# Fitting a nanobody to a SnoaL-like domain

This site on a SnoaL-like domain-containing protein from Actinomycetes mixes aromatic side chains, exposed backbone and charged groups. A binder must cover the oily surface without stranding polar atoms away from water. All structures and binding effects here are computed predictions rather than measurements.

Target sequence: MTGVATDRAAMTGLWDAWTEMWNGATGLAGKIVTEDFRIAFGTRIPAADAIRGPRDLAAFVDGFRAGYEALVYRTDIGPAVDGGLVACRWVADFTKAGVERRTGGIDMLRVEDGAGGPRIAEVWSLTGTRSL

Starting nanobody: QVQLVESGGGLVQAGGSLRLSCAASGFTDNNYLVWWYRQAPGKEREWVAAIFWPSGRSWYADSVKGRFTISRDNAKNTVYLQMNSLKPEDTAVYYCNVNEFVELLIVRDYWGQGTQVTVSA

This is the structural model for those sequences.
């Protein structure tokens, strides 16, 4: 089924689309995550824990982005790919109340194969508190 | 601490309207994203509308688009859900939820206790 380059290219492609989705292309959610998709952040947030599938995710991301001016995510280190696991260090630049900020985090994606190709089934997303 | 009190639920005939209120206390200069969720008996809780408190930008689930309107009143620290053209399938307990953000970190969320909406055929 897989050559190493093909699997890595597919996983890197999912990481890139995940990044673009968080940058505002939330319509991508329906193409890149599973119907039973779940995400957990670094603290227990019941509303976030209730996210199921691409529509909930897209709505959450749209709402999240509305809190910031000029929010841009970029890959910093990675992605590191091992089978269906993708982990990547990201940074984000944003403006809040006229002040430019930068912070970073790490996302880990668990990818499942399906009839329509590989899709992200779970994400653990940890945002750091260190200002960069 | 943020506290949330919902009100405005009740019994209404299909095609009717109700306005729900979520009165908030304890808001600070942080960003807040306010959601209305609903839960029908035996079903999972689902979102129906959201509003970003600072700007008033809002979003809707497809099942309520064009019928429900979320809005805010900054002076009263209150979010409203105007529900028009109500259908029996809108019957549920409606909950107000608030996500509190500091920078890119979601630091807390808060829930009200809910208000029952019942739509008779």
């Amino acid at each position: 089924m897989t050559g190493v380059a093909t699997d890595r290219a597919a996983m890197t492609g999912l990481w890139d689309a995940w990044t673009e989705m968080w940058n505002g292309a939330t319509g991508l959610a329906g193409k890149i995550v599973t119907e039973d998709f779940r995400i957990a952040f670094g603290t227990r947030i019941p509303a976030a824990d209730a996210i199921r599938g691409p529509r909930d995710l897209a709505a959450f991301v749209d709402g999240f982005r509305a809190g910031y001016e000029a929010l841009v995510y970029r890959t910093d280190i990675g992605p590191a790919v091992d089978g269906g696991l993708v982990a990547c260090r990201w940074v984000a630049d944003f403006t809040k109340a006229g002040v430019e900020r930068r912070t970073g985090g790490i996302d880990m994606l668990r990818v499942e194969d399906g009839a329509g190709g590989p899709r992200i089934a779970e994400v653990w997303s940890l945002t750091g508190t260190r200002s960069l | 601490q943020v506290q949330l009190v919902e009100s405005g639920g009740g019994l209404v005939q299909a095609g009717g309207s109700l306005r729900l209120s979520c009165a908030a206390s304890g808001f600070t200069d942080n960003n807040y994203l306010v959601w209305w969720y609903r839960q029908a008996p035996g079903k999972e809780r689902e979102w129906v509308a959201a509003i970003f408190w600072p700007s008033g930008r809002s979003w809707y689930a497809d099942s309520v688009k064009g019928r429900f309107t979320i809005s805010r009143d900054n002076a009263k620290n209150t979010v409203y859900l105007q529900m028009n053209s109500l259908k029996p399938e809108d019957t549920a307990v409606y909950y107000c939820n608030v996500n509190e953000f500091v920078e890119l970190l979601i630091v807390r969320d808060y829930w009200g206790q809910g208000t029952q909406v019942t739509v008779s055929a």

Numbering is sequential along each chain, with no antibody scheme. Swaps are always in the binder, whose binding loops are CDR1, CDR2 and CDR3. Each trial is compared with the parent sequence, the best design so far.

## The loops around target Gly67 and Tyr68

Problem 1. Would p.Glu103Leu + p.Arg108Phe tighten or loosen the grip on the target?

Solution. Loosen it, the model predicts. In CDR3, Glu103 hydrogen-bonds through its backbone to target Tyr68, while Arg108 has no lasting contact. The variant cannot be placed reliably, so contacts do not reveal which swap hurts.

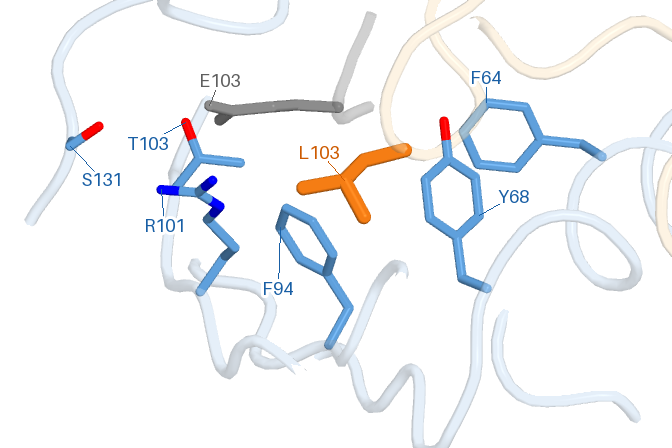
The p.Glu103Leu swap overlaid on the parent pose, with the old side chain gray, the new one orange and target residues including Tyr68, Phe94 and Arg101 blue. The close-ups each come from a single predicted structure, whose polar contacts are dashed; a bond that most other predictions lack is treated as absent in the text.

Problem 2. Does the p.Asn31Asp variant bind more tightly than the parent sequence?

Solution. No, it is predicted to bind less tightly. Asn31 in CDR1 rests on target Gly67 and hydrogen-bonds to its backbone. The variant's pose is uncertain, but aspartate cannot donate a side-chain hydrogen bond, and its charge may sit poorly beside backbone carbonyls.

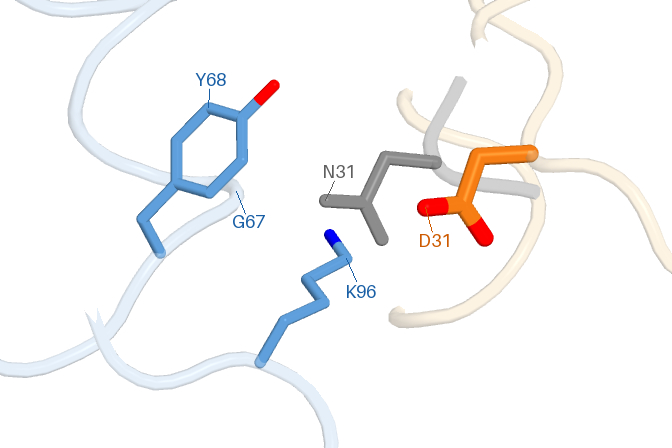
The p.Asn31Asp swap beside target Gly67, Tyr68 and Lys96.

Problem 3. Is binding lower or higher after p.Phe52Leu + p.Leu104Lys?

Solution. Lower, by prediction. Phe52 in CDR2 covers target Ala66 and Gly67, and Leu104 in CDR3 nestles among target Phe64, Tyr68, Leu71, Trp90, Phe94 and Thr103. Burying a charge there is plausibly costly, though paired swaps and an unresolved pose leave the cause open.

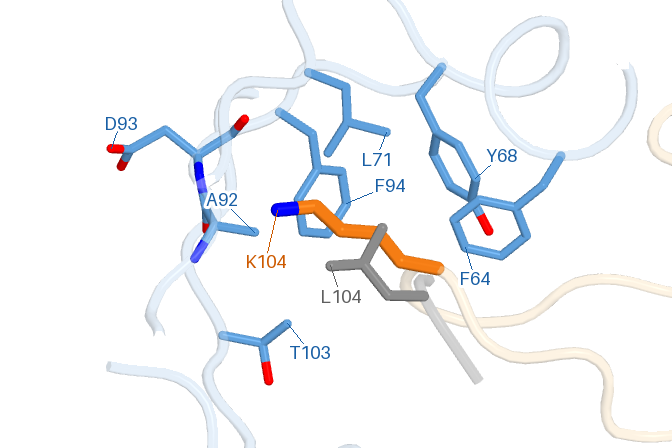
The p.Leu104Lys swap overlaid on the parent pose, among target Phe64, Tyr68, Leu71 and Phe94.

Problem 4. Would p.Phe52Trp + p.Val102Ile + p.Glu103Asp tighten or loosen the grip?

Solution. Tighten it, in the model, and this becomes the parent sequence. Trp52 keeps the old packing, reaches target Phe64 and hydrogen-bonds to the backbone of target Gly63. Asp103 retains the backbone bond to target Tyr68, adding contact with target Phe94 and a salt bridge to target Arg101. Binder position 102 stays unengaged. These gains apparently outweigh lost hydrogen bonds from binder Asn31 and Trp47, but no single swap can claim the credit.

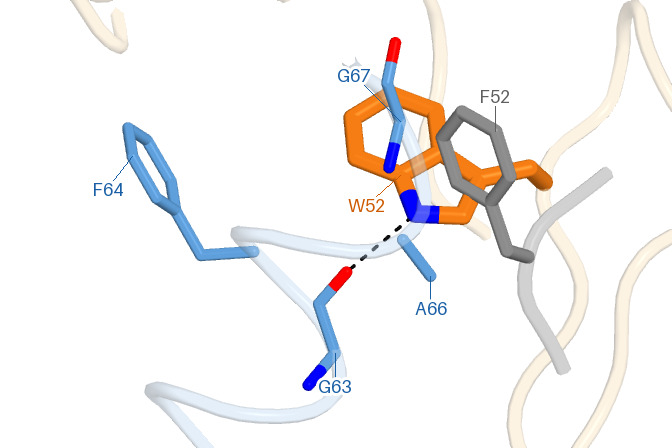
The p.Phe52Trp swap against target Gly63, Phe64, Ala66 and Gly67.

Problem 5. Does the p.Trp52Tyr variant bind more tightly than the parent sequence?

Solution. No, weaker binding is expected. No dependable pose emerges. Tyrosine remains aromatic, but probably cannot reproduce tryptophan's broad face together with its hydrogen bond to the backbone of target Gly63.

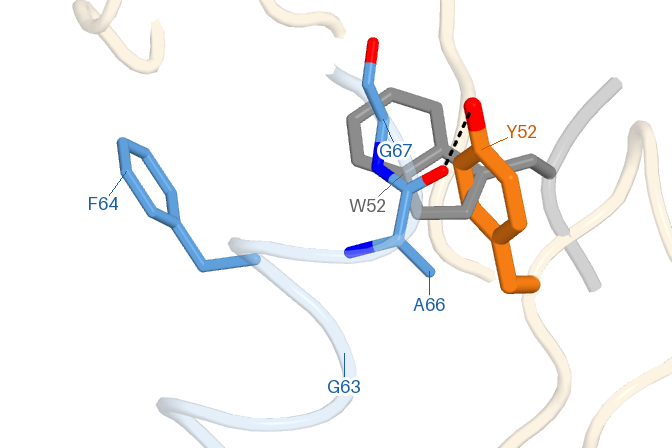
The p.Trp52Tyr swap near target Gly63, Phe64, Ala66 and Gly67.

## Target Phe64 and the stretch from Arg44 to Ala47

Problem 6. Is binding lower or higher after p.Asn31His + p.Trp35Gln?

Solution. Much higher, as modelled, and both CDR1 swaps carry forward. Asn31 only grazes target Gly67 and Lys96, whereas His31 hydrogen-bonds to the backbone of target Gly63 and Phe64 and lies against target Phe64, Gly67 and Tyr68. Binder position 35 trades packing on target Phe60 for contact with target Ala47, including a hydrogen bond to its backbone. The binder also shifts, so the gain may reflect a better overall seating.

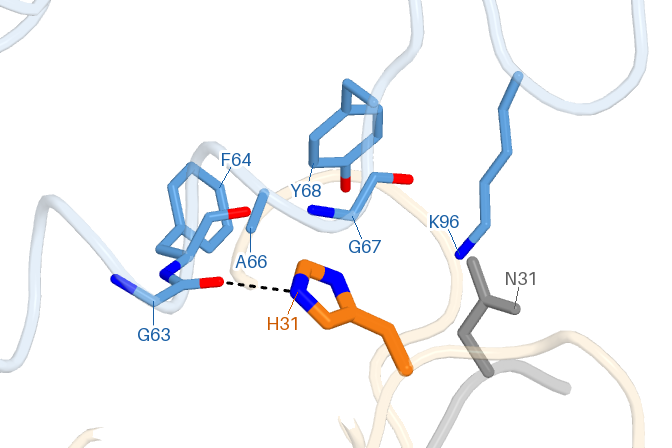
The p.Asn31His swap beside target Gly63, Phe64, Gly67 and Tyr68.

Problem 7. Would p.Asp109Glu tighten or loosen the grip?

Solution. Tighten it, by prediction, so the swap is kept. Asp109 in CDR3 has no regular partner, while Glu109 forms a salt bridge with target Arg44. The extra methylene probably brings the same charge within reach.

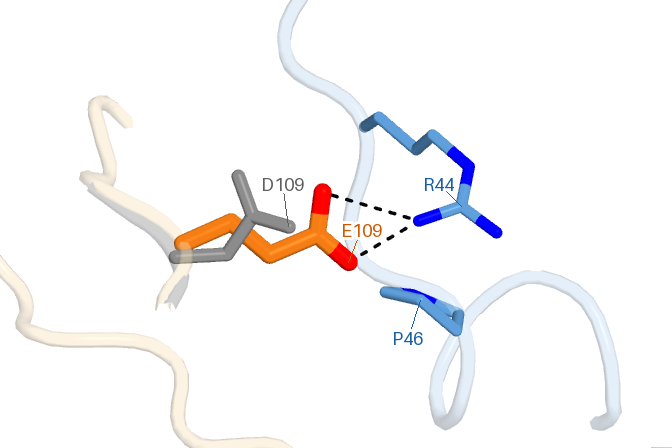
The p.Asp109Glu swap near target Arg44 and Pro46.

## CDR3 and its neighbours at the aromatic pocket

Problem 8. Does the p.Asn30His + p.Trp52Tyr + p.Asp103Pro + p.Leu104Tyr variant bind more tightly than the parent sequence?

Solution. No, far less tightly in the model. Binder Asn30 has no stable contact to lose, but Trp52 now bonds to the backbone of target Phe60, Asp103 pairs with target Arg101, and Leu104 occupies the aromatic pocket. Proline could distort CDR3 and tyrosine could crowd the pocket, though no trustworthy pose supports either guess.

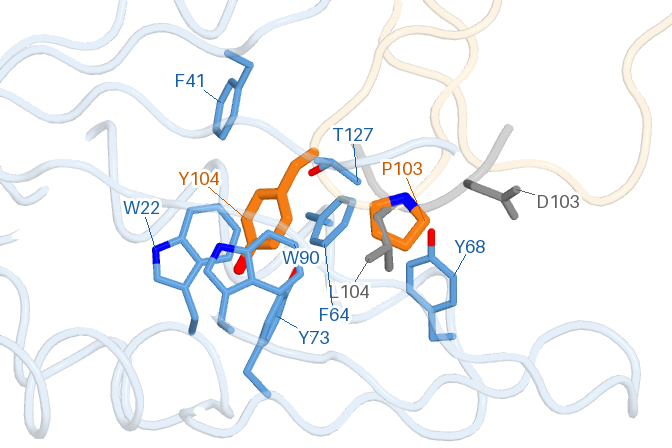
The p.Leu104Tyr + p.Asp103Pro swaps overlaid on the parent pose, near target Phe64, Tyr68, Tyr73 and Trp90.

Problem 9. Is binding lower or higher after p.Leu105Arg?

Solution. Much lower, the prediction says. Binder Leu105 sits among target Phe41, Ile45, Phe60 and Phe64, with its backbone bonded to target Thr43. Arg105 instead lies against target Thr129, suggesting that this oily hollow excludes the charged side chain.

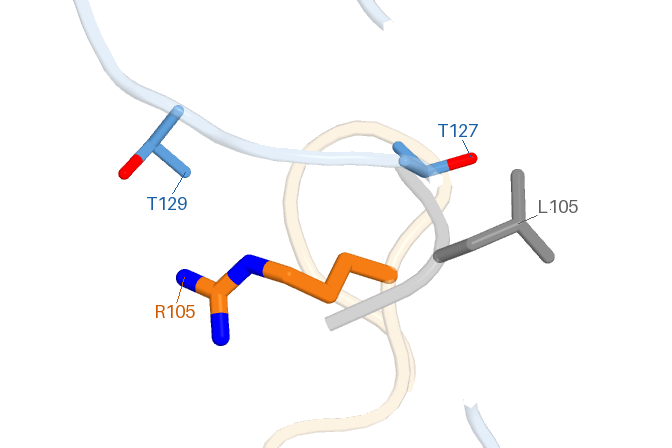
The p.Leu105Arg swap near target Thr127 and Thr129, with the parent laid onto the new pose.

Problem 10. Would p.Leu33Pro + p.Asp103Trp tighten or loosen the grip?

Solution. Loosen it greatly, as computed. In CDR1, Pro33 gives up leucine's contacts with target Ala47 and Phe60. Trp103 spreads over target Phe94, Thr103 and Thr127 and bonds to the backbone of target Gly128, but forfeits the salt bridge. Either swap may be responsible, and the fresh contacts evidently do not compensate.

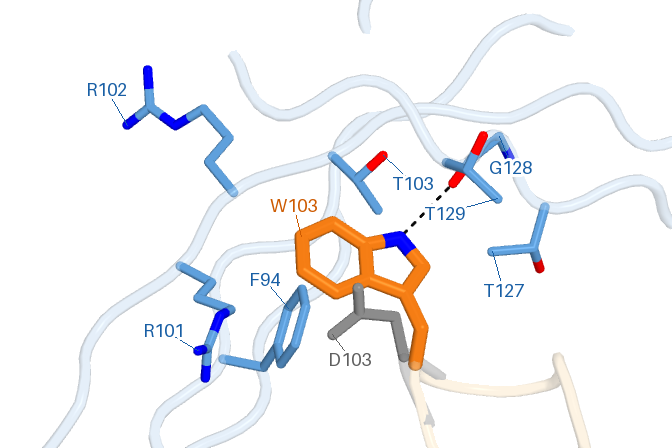
The p.Asp103Trp swap beside target Phe94, Arg101, Thr127 and Gly128.

Problem 11. Does the p.His31Tyr + p.Ser58Pro + p.Leu104Gly variant bind more tightly than the parent sequence?

Solution. No, predicted binding is far weaker. In the parent sequence, His31 bonds to target Lys96 and the backbone of target Phe64, while Ser58 in CDR2 skims target Ala59. Glycine removes the pocket-filling side chain of binder Leu104, a likely cost, but the variant has no settled pose and all three swaps could contribute.

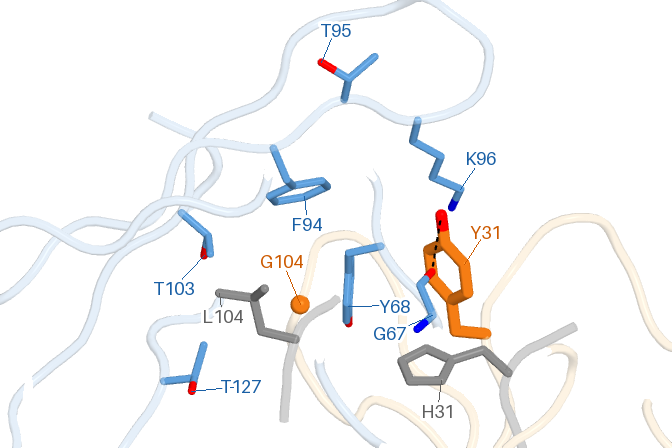
The p.Leu104Gly + p.His31Tyr swaps near target Gly67, Tyr68, Phe94 and Lys96.

## CDR2 and the pocket rim

Problem 12. Is binding lower or higher after p.Pro54Leu + p.Asp103Val?

Solution. Higher, in the model, and both swaps join the parent sequence. Pro54 makes no consistent contact, and Leu54 only brushes target Ala66 and Gly67. Val103 loses the salt bridge to target Arg101 and touches its surroundings lightly. Binder His31 regains a bond to the backbone of target Gly63 but releases target Tyr68 and Lys96. These contacts do not readily explain the gain.

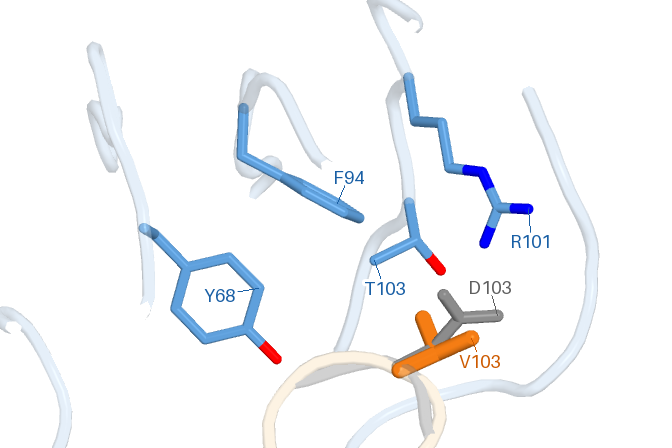
The p.Asp103Val swap near target Tyr68, Phe94, Arg101 and Thr103.

Problem 13. Would p.Trp52Phe + p.Leu54Ala + p.Glu109Asp tighten or loosen the grip?

Solution. Loosen it sharply, by prediction. Phe52 still covers target Phe60, Gly63 and Phe64, but lacks the ring NH to bond to the target backbone. Ala54 settles on target Ala66, Asp109 loses target Arg44, and the binder moves. Trials 5 and 7 point toward the lost polar contacts, although neither is isolated here.

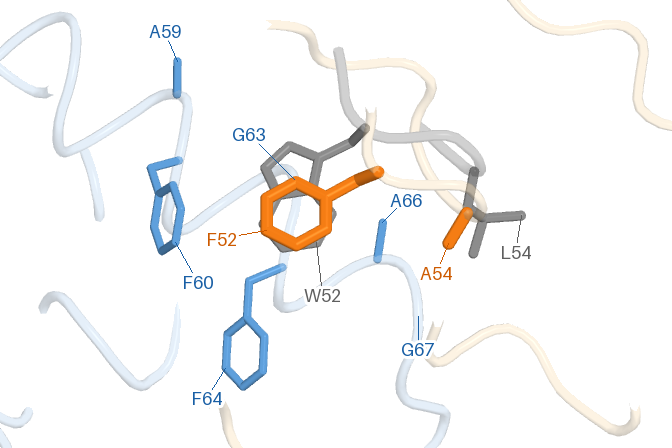
The p.Trp52Phe + p.Leu54Ala swaps along target Phe60, Gly63, Phe64 and Ala66.

## The hollow at target Trp22 and Phe41

Problem 14. Does the p.Ala50Ser + p.Phe101Leu + p.Leu105Gly variant bind more tightly than the parent sequence?

Solution. No, less tightly, as modelled. Gly105 keeps the backbone bond to target Thr43 but loses leucine's packing against target Trp22, Phe41, Ile45, Phe60 and Phe64. Leu101 holds target Phe64 but loses target Ile45, and binder position 50 only grazes target Ala47 either way. Reduced nonpolar burial is the likely cause.

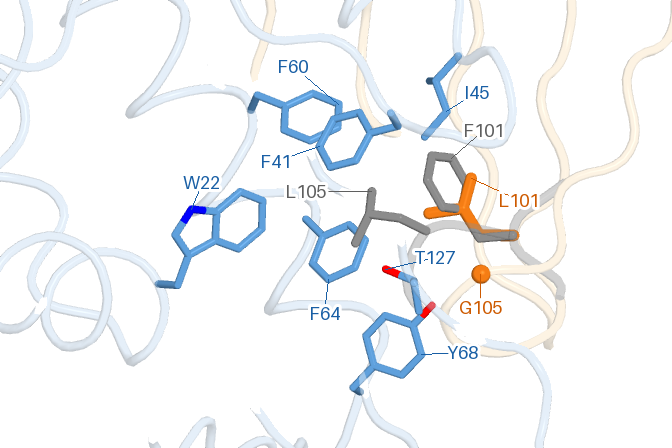
The p.Leu105Gly + p.Phe101Leu swaps among target Trp22, Phe41, Ile45 and Phe64.

Problem 15. Is binding lower or higher after p.Leu33Val + p.Val103Asp + p.Leu105Phe + p.Ile106Val?

Solution. Higher, by prediction, and all four carry forward. Phe105 loses target Phe60 but adds target Tyr73, Trp90 and Thr127, and Asp103 restores the salt bridge to target Arg101. Val33 keeps target Ala47, while Val106 gives up target Thr127 and Thr129. Binder Asp29 also pairs with target Lys96. Fuller aromatic packing and charge pairing may share the credit.

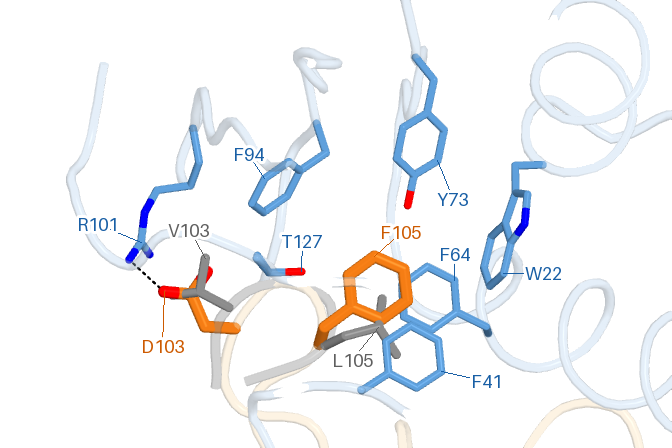
The p.Leu105Phe + p.Val103Asp swaps with target Trp22, Phe41, Tyr73 and Arg101.

Problem 16. Would p.His31Asn + p.Phe105Met tighten or loosen the grip?

Solution. Neither, likely: predicted binding is about the same, and the parent sequence stays. Asn31 loses histidine's hydrogen bonds and merely brushes target Gly67. Met105 remains in the hollow without reaching target Tyr73 or Trp90. Gains elsewhere may compensate, as binder Gln35 bonds to the backbone of target Ala47 and binder Leu104 meets target Thr127.

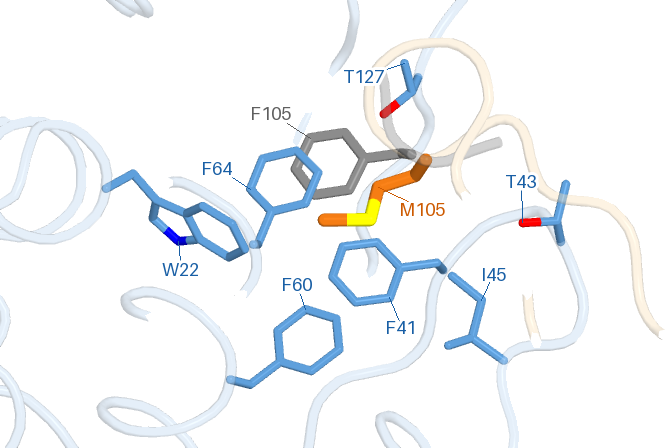
The p.Phe105Met swap among target Trp22, Phe41, Ile45 and Phe64.

## The whole interface

The best design comes from trial 15, with a confidently modelled interface and far better predicted binding than the start.

Final nanobody: QVQLVESGGGLVQAGGSLRLSCAASGFTDNHYVVQWYRQAPGKEREWVAAIWWLSGRSWYADSVKGRFTISRDNAKNTVYLQMNSLKPEDTAVYYCNVNEFIDLFVVREYWGQGTQVTVSA

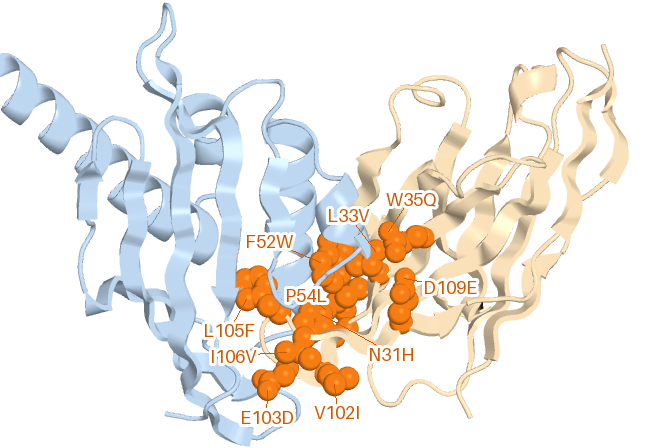
The final complex, with the target pale blue, the binder pale orange and side chains that differ from the start as orange spheres.

The predictions favor nonpolar CDR3 side chains against the target's aromatic core: phenylalanine at binder position 101, leucine at 104, and phenylalanine, leucine or apparently methionine at 105. The evidence at 101 and 104 comes only from combined swaps.

Around that core, they favor binder Trp52, which both covers the target helix and bonds to its backbone, and Glu109, long enough to reach target Arg44. Binder His31 and Gln35 help as a pair, although asparagine at 31 is tolerated alongside Met105. Binder Asp103 can pair with target Arg101, but valine also appears there in an improved design, so that salt bridge seems optional.

The clearest things to avoid in the binder are arginine at 105, aspartate at 31 and tyrosine at 52, each predicted to weaken binding on its own. With less certainty, the predictions also disfavor glycine at 104 or 105, lysine or tyrosine at 104, and new prolines in the binding loops.